User: The target is a GIY-YIG/LAGLIDADG protein from leotiomyceta, possibly a single domain of it: MEGLKKILSIKASMNRGLPEKLIKEFTNIIPTTRPELKYHLIPDPCWIAGFASGEGCLMVRVRDSYTSLTGSKVELIFQITQHTRDKILIISLINYLGCGKYRERKGGLAGDYLVYKLSDITDKIIPFFDKYPILGVKSLEYNDFKLVSNVMKNKGHLTIEGLNQIKQIQSGMNTNRSIEVPTTIS

The starting design is a 65-residue minibinder: SFPEEFMAESRKDPQMFRQVMKDFAKMDAALALTAYYYLIGHMPDFDDKVARETRRDIKEELRKQ

This is the structural model for those sequences.
Amino acid sequence: MEGLKKILSIKASMNRGLPEKLIKEFTNIIPTTRPELKYHLIPDPCWIAGFASGEGCLMVRVRDSYTSLTGSKVELIFQITQHTRDKILIISLINYLGCGKYRERKGGLAGDYLVYKLSDITDKIIPFFDKYPILGVKSLEYNDFKLVSNVMKNKGHLTIEGLNQIKQIQSGMNTNRSIEVPTTIS
Amino acid sequence: SFPEEFMAESRKDPQMFRQVMKDFAKMDAALALTAYYYLIGHMPDFDDKVARETRRDIKEELRKQ
């Protein structure tokens, strides 16, 4: 016990000064002439990969629809939720990716970056994250999201066979996603 | 460069990454969160559990500030 505690104390001492050095380096990497905007700048595409890995939600939804040929409608949704004070970051993301919309939630405490137009997903979102990958366990959800996007790109979701394929992919998606869905407020 | 050296050491010692980023967040939580996303996005093979725990630590500090 004593030897391990001493080793851990020495290691903490060796890490002194690293936070200050990181502050200096990241002030230079994320340059801004307006300090109030400094954490709202997107310095490169890898930052977006990190951001989406931490904050992003990739959803496949299948809903009953009497106007659909198969009786069901498939929706692909990429969503990032932030506090409303971070609206400027979401606007920067819209401009960077060239797609998406901002929607403020009821109550004014949160807002969403939303991409649900299929062509934006297939032509902008998927090619971006293929190049700058989603990380960790969320990459499994991305793989399934991408599989569904490919079926829909080929209009497979308008057939019973393709709809069943999408439902199988949806059923296999990991439920460990950290989605804070307001279930009691509509 | 220093960010590249820090990332290389972080891959070897994910708990060091977590502690340093937590200390960074105590000094400037907003910059720490932005830096975290940069660093994580440049480390595609980084320990996912430690990354999630670090993000939680930084967000907790941001809420205090």
């Amino acid at each position: 016990m004593e030897g391990l505690k001493k080793i851990l104390s020495i290691k903490a001492s060796m890490n002194r000064g690293l936070p200050e050095k990181l502050i200096k380096e990241f002030t230079n990497i994320i340059p801004t002439t307006r300090p109030e905007l400094k954490y709202h700048l997107i310095p490169d595409p890898c930052w977006i990969a990190g951001f989406a890995s931490g904050e992003g939600c990739l959803m496949v939804r299948v809903r009953d629809s009497y106007t659909s040929l198969t009786g069901s409608k498939v929706e692909l949704i990429f969503q990032i939720t932030q506090h409303t004070r971070d609206k400027i970051l979401i606007i920067s993301l819209i401009n960077y990716l060239g797609c998406g919309k901002y929607r403020e939630r009821k109550g004014g405490l949160a807002g969403d970056y939303l991409v649900y137009k299929l062509s934006d997903i297939t032509d902008k979102i998927i090619p971006f994250f293929d190049k700058y990958p989603i990380l960790g366990v969320k990459s499994l959800e991305y793989n399934d999201f991408k599989l569904v996007s490919n079926v829909m790109k080929n209009k497979g979701h308008l057939t019973i066979e393709g709809l069943n394929q999408i439902k199988q992919i949806q059923s296999g998606m990991n439920t460990n996603r950290s989605i804070e869905v307001p279930t009691t407020i509509s | 460069s220093f960010p590249e050296e820090f990332m290389a050491e972080s891959r070897k010692d994910p708990q060091m990454f977590r502690q340093v980023m937590k200390d960074f967040a105590k000094m400037d939580a907003a910059l720490a969160l932005t830096a975290y996303y940069y660093l994580i996005g440049h480390m595609p093979d980084f320990d996912d559990k430690v990354a999630r725990e670090t993000r939680r630590d930084i967000k907790e500090e941001l809420r205090k500030q």

How does it sit on the target?

Advisor: All structures and outcomes here are computed predictions, not experimental measurements. The binder's first two helices lie against the target stretch from Leu18 to Glu25. Its third helix runs across target Phe26, Trp47 and Cys46, and its fourth reaches target Gly54, Glu55 and Val137. Each design is made from the best one so far, the parent sequence, and compared with it.

User: What does R55K do?

Advisor: Binder Arg55, in helix 4, hydrogen-bonds to the backbone of target Gly54 and forms a salt bridge with target Glu55. The design comes out behind in the prediction. Lysine keeps the hydrogen bond but loses the salt bridge, perhaps because its single amino group cannot serve both partners. Arginine stays.

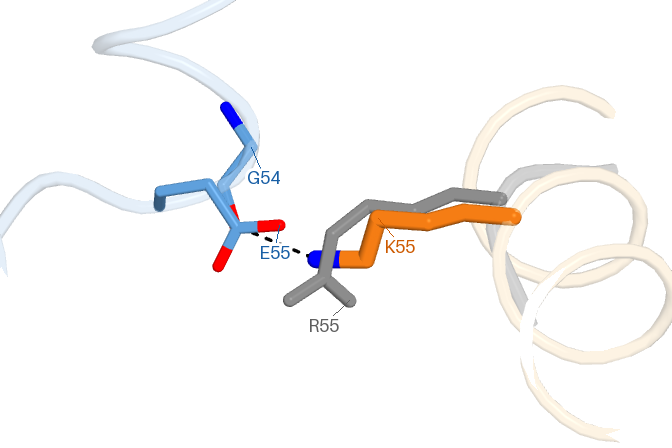
R55K, with the old side chain gray, the new one orange, and target Gly54 and Glu55 blue. These views use one predicted model apiece and draw its polar contacts as dashes; the text follows the consensus of the predictions, so the two can differ.

User: What about P3G, L39M and K59R together?

Advisor: Binder Pro3 touches target Glu25, Leu39 rests on target Phe26, and Lys59 pairs with target Glu55. Predicted affinity is lower, so none is kept. Each new residue has the same partner, Gly3 through a backbone hydrogen bond, and the contacts do not reveal which replacement is responsible.

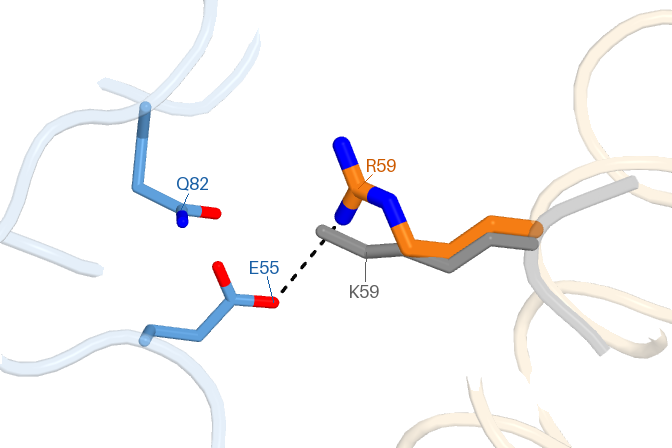
K59R beside target Glu55 and Gln82.

User: And P3L alone?

Advisor: Binder Pro3, in helix 1, contacts only target Glu25. This design is predicted to bind more tightly and becomes the parent sequence. Leucine also reaches target Phe26, and covering that hydrophobic ring probably helps.

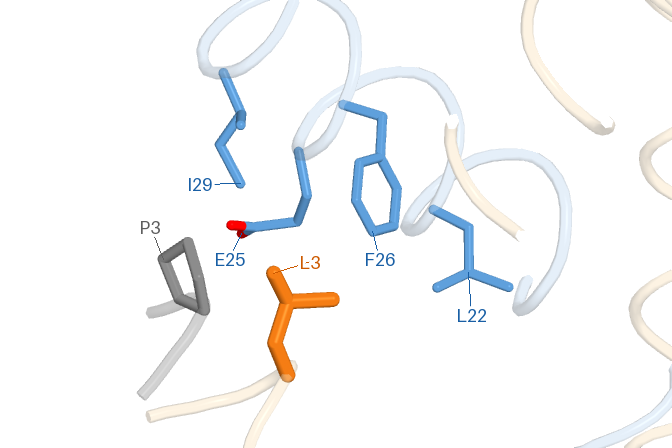
P3L with target Leu22, Glu25, Phe26 and Ile29.

User: How does D23T fare?

Advisor: Binder Asp23, in helix 2, lies against target Pro19. Predicted affinity falls, and aspartate is retained. Threonine touches the same proline, so the contacts leave this unexplained.

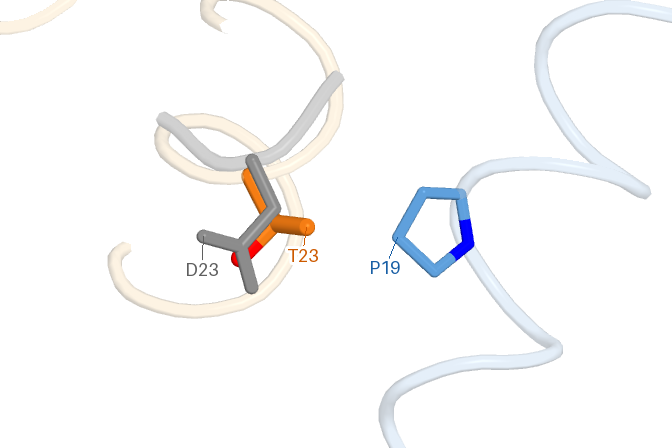
D23T next to target Pro19.

User: What happens with H42F?

Advisor: Binder His42, in helix 3, hydrogen-bonds to target Asp44 and touches target Cys46. The design comes out far behind in the prediction and is dropped. Phenylalanine still meets the cysteine but cannot make the hydrogen bond, and binder Asp48 loses its bond to the backbone of target Val137. A wholly nonpolar ring may be a poor neighbor for the target's aspartate.

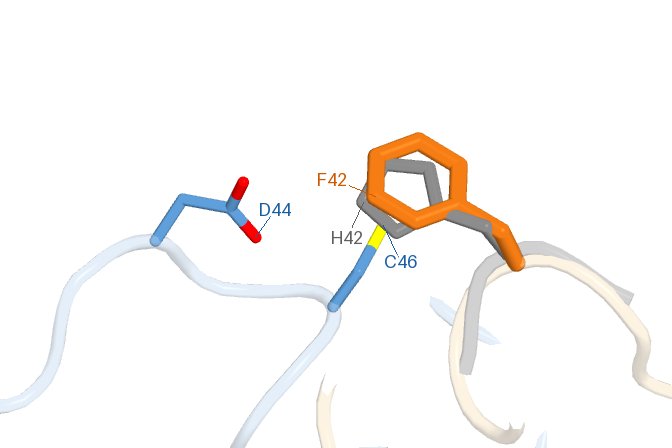
H42F near target Asp44 and Cys46.

User: And the combination of F2E, L3M and E9L?

Advisor: All are in helix 1. Binder Phe2 nestles among target Leu18, Lys21, Leu22 and Glu25, Leu3 touches target Glu25 and Phe26, and Glu9 pairs with target Lys11. The design is predicted to bind more weakly, so the parent sequence stands.

Binder Glu2 gains a salt bridge to target Lys21 but sits near the like charge of target Glu25. Met3 keeps both partners, while Leu9 has no steady one. Lost aromatic packing, repulsion and the missing charge pair could each contribute.

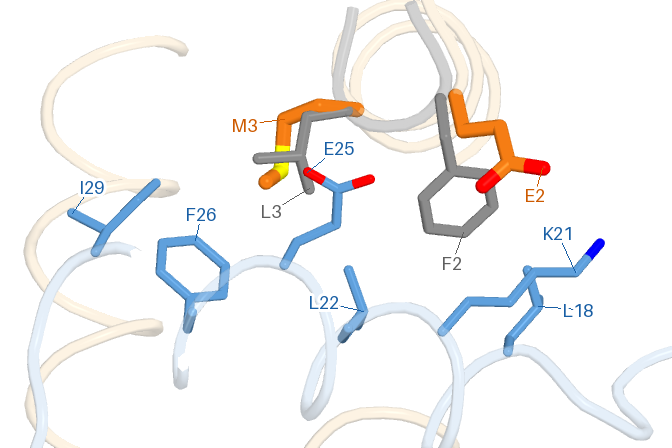
F2E and L3M with target Leu18, Lys21, Leu22, Glu25 and Phe26.

User: What do M27K, A30P and H42R do together?

Advisor: Binder Met27 contacts target Glu20 and Ile23, Ala30 has no steady partner, and His42 meets target Asp44 and Cys46. Predicted affinity is higher, and all three enter the parent sequence.

Binder Lys27 keeps methionine's contacts, reaches target Pro19 and adds a salt bridge to target Glu20. Pro30, early in helix 3, touches target Pro35, Lys38 and Tyr39. Arg42 lies against target Cys46 without histidine's hydrogen bond. The added charge pairing and packing may both help, but this design cannot separate them.

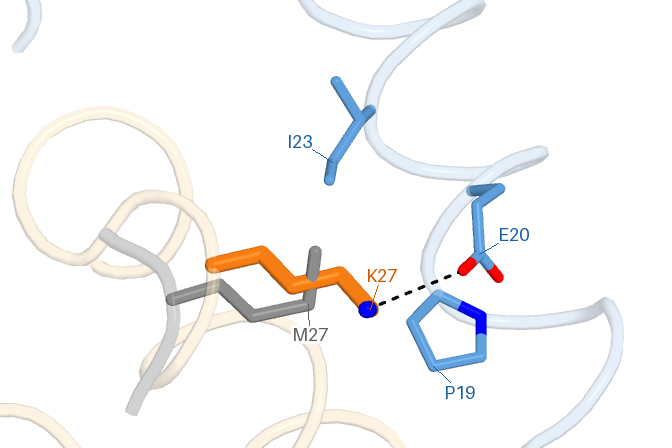
M27K alongside target Pro19, Glu20 and Ile23.

User: What if P30A restores the alanine?

Advisor: That removes the binder ring resting against target Pro35, Lys38 and Tyr39. The design comes out behind in the prediction. Alanine holds none of those contacts steadily, which suggests that proline contributes in its own right, through packing or by stiffening the start of the helix. Proline stays.

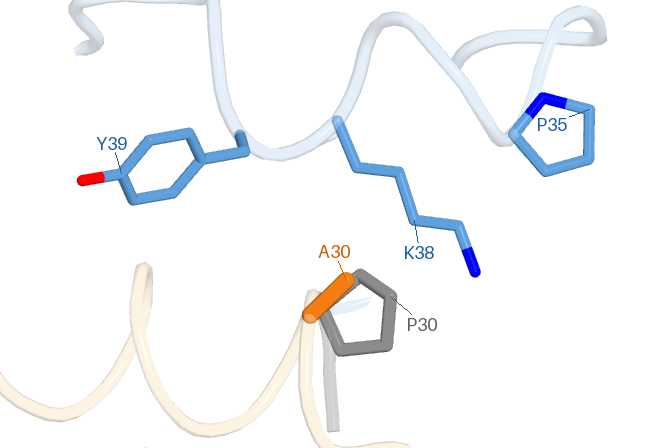
P30A facing target Pro35, Lys38 and Tyr39.

User: And R42G?

Advisor: Binder Arg42 lies against target Cys46. With glycine, predicted affinity is much lower, so arginine remains. Glycine only grazes the cysteine, and the binder loses contacts with target Ile29, Ile30 and Val137. Removing the side chain probably costs packing and may also loosen helix 3.

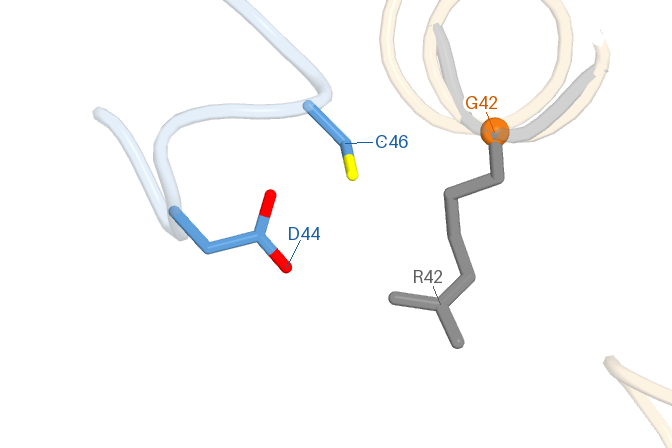
R42G with target Asp44 and Cys46.

User: How about D28N?

Advisor: Binder Asp28, in a loop, forms a salt bridge with target Lys38. Predicted affinity is about the same, and the parent sequence is unchanged. Asparagine has no lasting target contact, so that bridge seems to add little, as is common for charge pairs exposed to water.

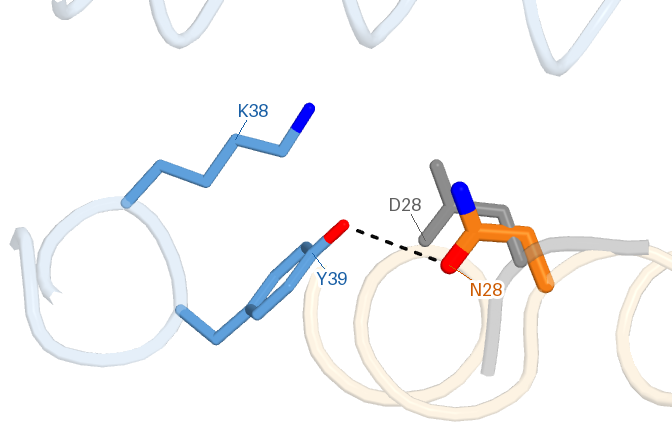
D28N near target Lys38 and Tyr39.

User: What does L39Y do?

Advisor: Binder Leu39, in helix 3, sits on target Phe26. The design is predicted to bind far more weakly and is set aside. Tyrosine touches target Leu22 as well, but the binder's contacts with target Ile29, Ile30 and Val137 disappear. The larger, more polar side chain may fit this hydrophobic spot poorly and shift the binder.

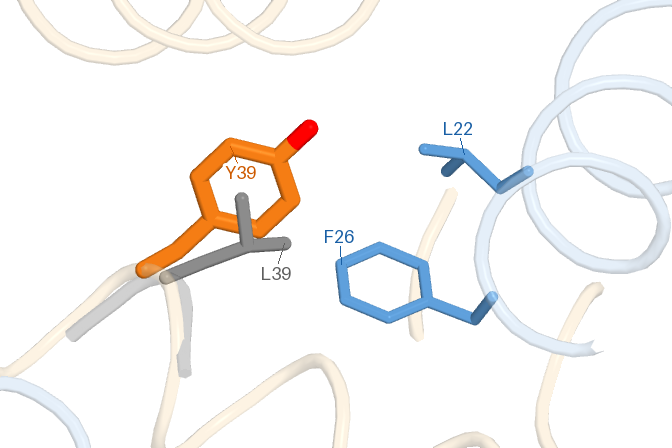
L39Y against target Leu22 and Phe26.

User: And F6L?

Advisor: Binder Phe6, in helix 1, leans on target Leu22. This one comes out behind in the prediction, so phenylalanine is kept. Leucine reaches the same residue, but binder Val20 and Asp23 lose touch with target Pro19. The larger ring may help position the first two helices.

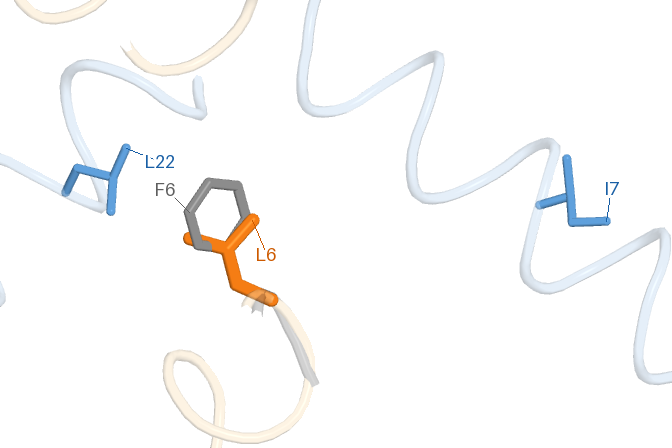
F6L with target Ile7 and Leu22.

User: What about R52F?

Advisor: Binder Arg52, in helix 4, makes no persistent contact with the target. The design comes out roughly level in the prediction and is not carried forward. Phenylalanine finds no partner either, which probably explains the indifference.

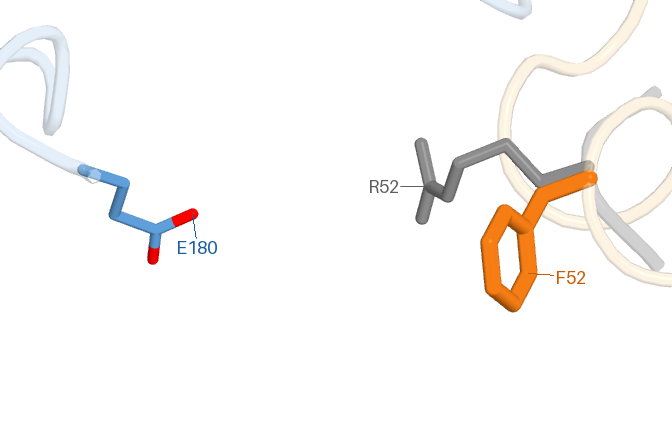
R52F shown with target Glu180.

User: How does T34Y fare?

Advisor: Binder Thr34, in helix 3, touches target Ile30, Lys38 and Tyr39, and hydrogen-bonds to target Trp47 through both backbone and side chain. The design comes out ahead in the prediction and becomes the parent sequence.

Tyrosine keeps the backbone bond and spreads across target Phe26, Ile30, Tyr39, Pro43 and Trp47. Its ring likely fills this hydrophobic patch better, outweighing the binder's lost contacts with target Lys38.

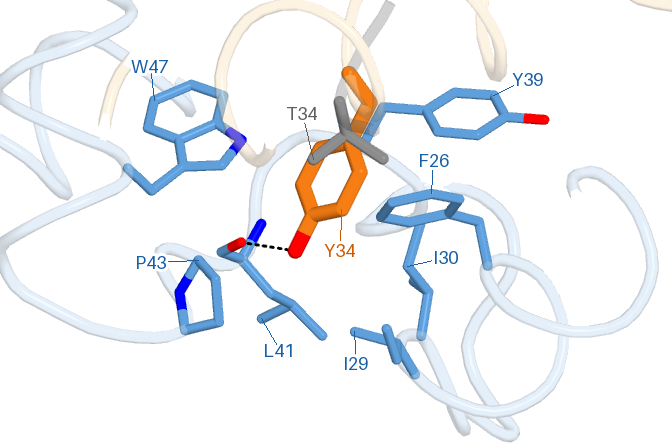
T34Y among target Phe26, Ile30, Tyr39, Pro43 and Trp47.

User: And Y34I, Y38L and R42Y together?

Advisor: Binder Tyr34 covers the patch just described, Tyr38 contacts target Phe26, Ile29 and Trp47, and Arg42 now forms a salt bridge with target Asp44 while touching target Cys46. Predicted affinity is far lower, and none is adopted.

Binder Ile34 retains only target Ile30 and Tyr39, Leu38 trades target Ile29 for Pro43, and Tyr42 makes a hydrogen bond in place of the salt bridge. Reduced aromatic coverage is a plausible cause, though no replacement can be blamed individually.

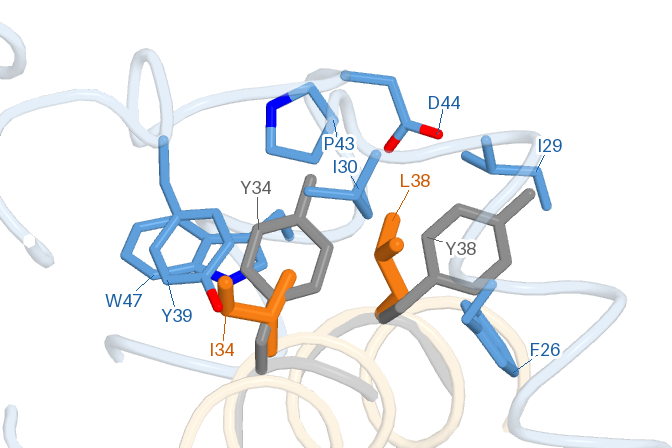
Y34I and Y38L with target Phe26, Ile29, Ile30, Tyr39, Pro43 and Trp47.

User: Which design is best overall?

Advisor: The one carrying P3L, M27K, A30P, T34Y and H42R. It comes out far ahead of the starting design in the prediction, with a confidently modelled interface.

Its sequence is: SFLEEFMAESRKDPQMFRQVMKDFAKKDAPLALYAYYYLIGRMPDFDDKVARETRRDIKEELRKQ

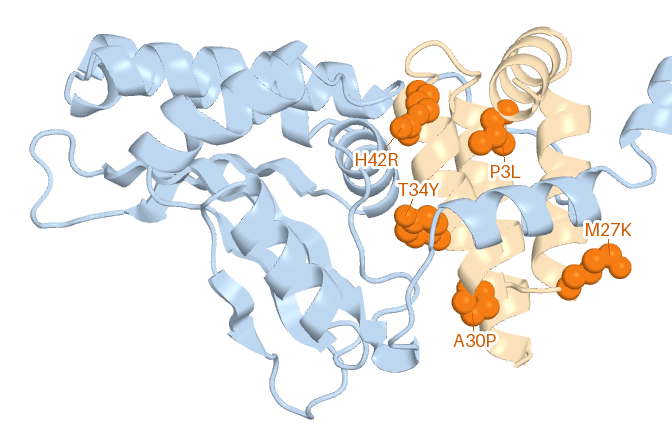
The final complex, with the target pale blue, the binder pale orange and the side chains that differ from the start as orange spheres.

User: What does this target want from a binder?

Advisor: The predictions favor broad hydrophobic coverage from target Leu22 and Phe26 across to Trp47. Binder helix 3 supplies much of it, with proline at 30, tyrosines at 34, 37 and 38, and leucines at 31 and 39. Helix 1 adds phenylalanines at 2 and 6 and leucine at 3. Single replacements support binder Leu3, Phe6, Pro30, Tyr34 and Leu39, while the case for the others rests on contacts or combined changes.

Around that core, the predictions favor positive side chains facing target acids: binder Arg55 at target Glu55, Arg42 at target Asp44 and Lys27 at target Glu20, although the last two arrive only as part of a group. Aspartate is also preferred to threonine at binder position 23, for unclear reasons.

They argue against glycine or phenylalanine at binder position 42, tyrosine at 39 and lysine at 55, and against shrinking Phe6 to leucine. Extra bulk appears useful where there is surface left to cover, as at positions 3 and 34, and costly where it unsettles the surrounding fit.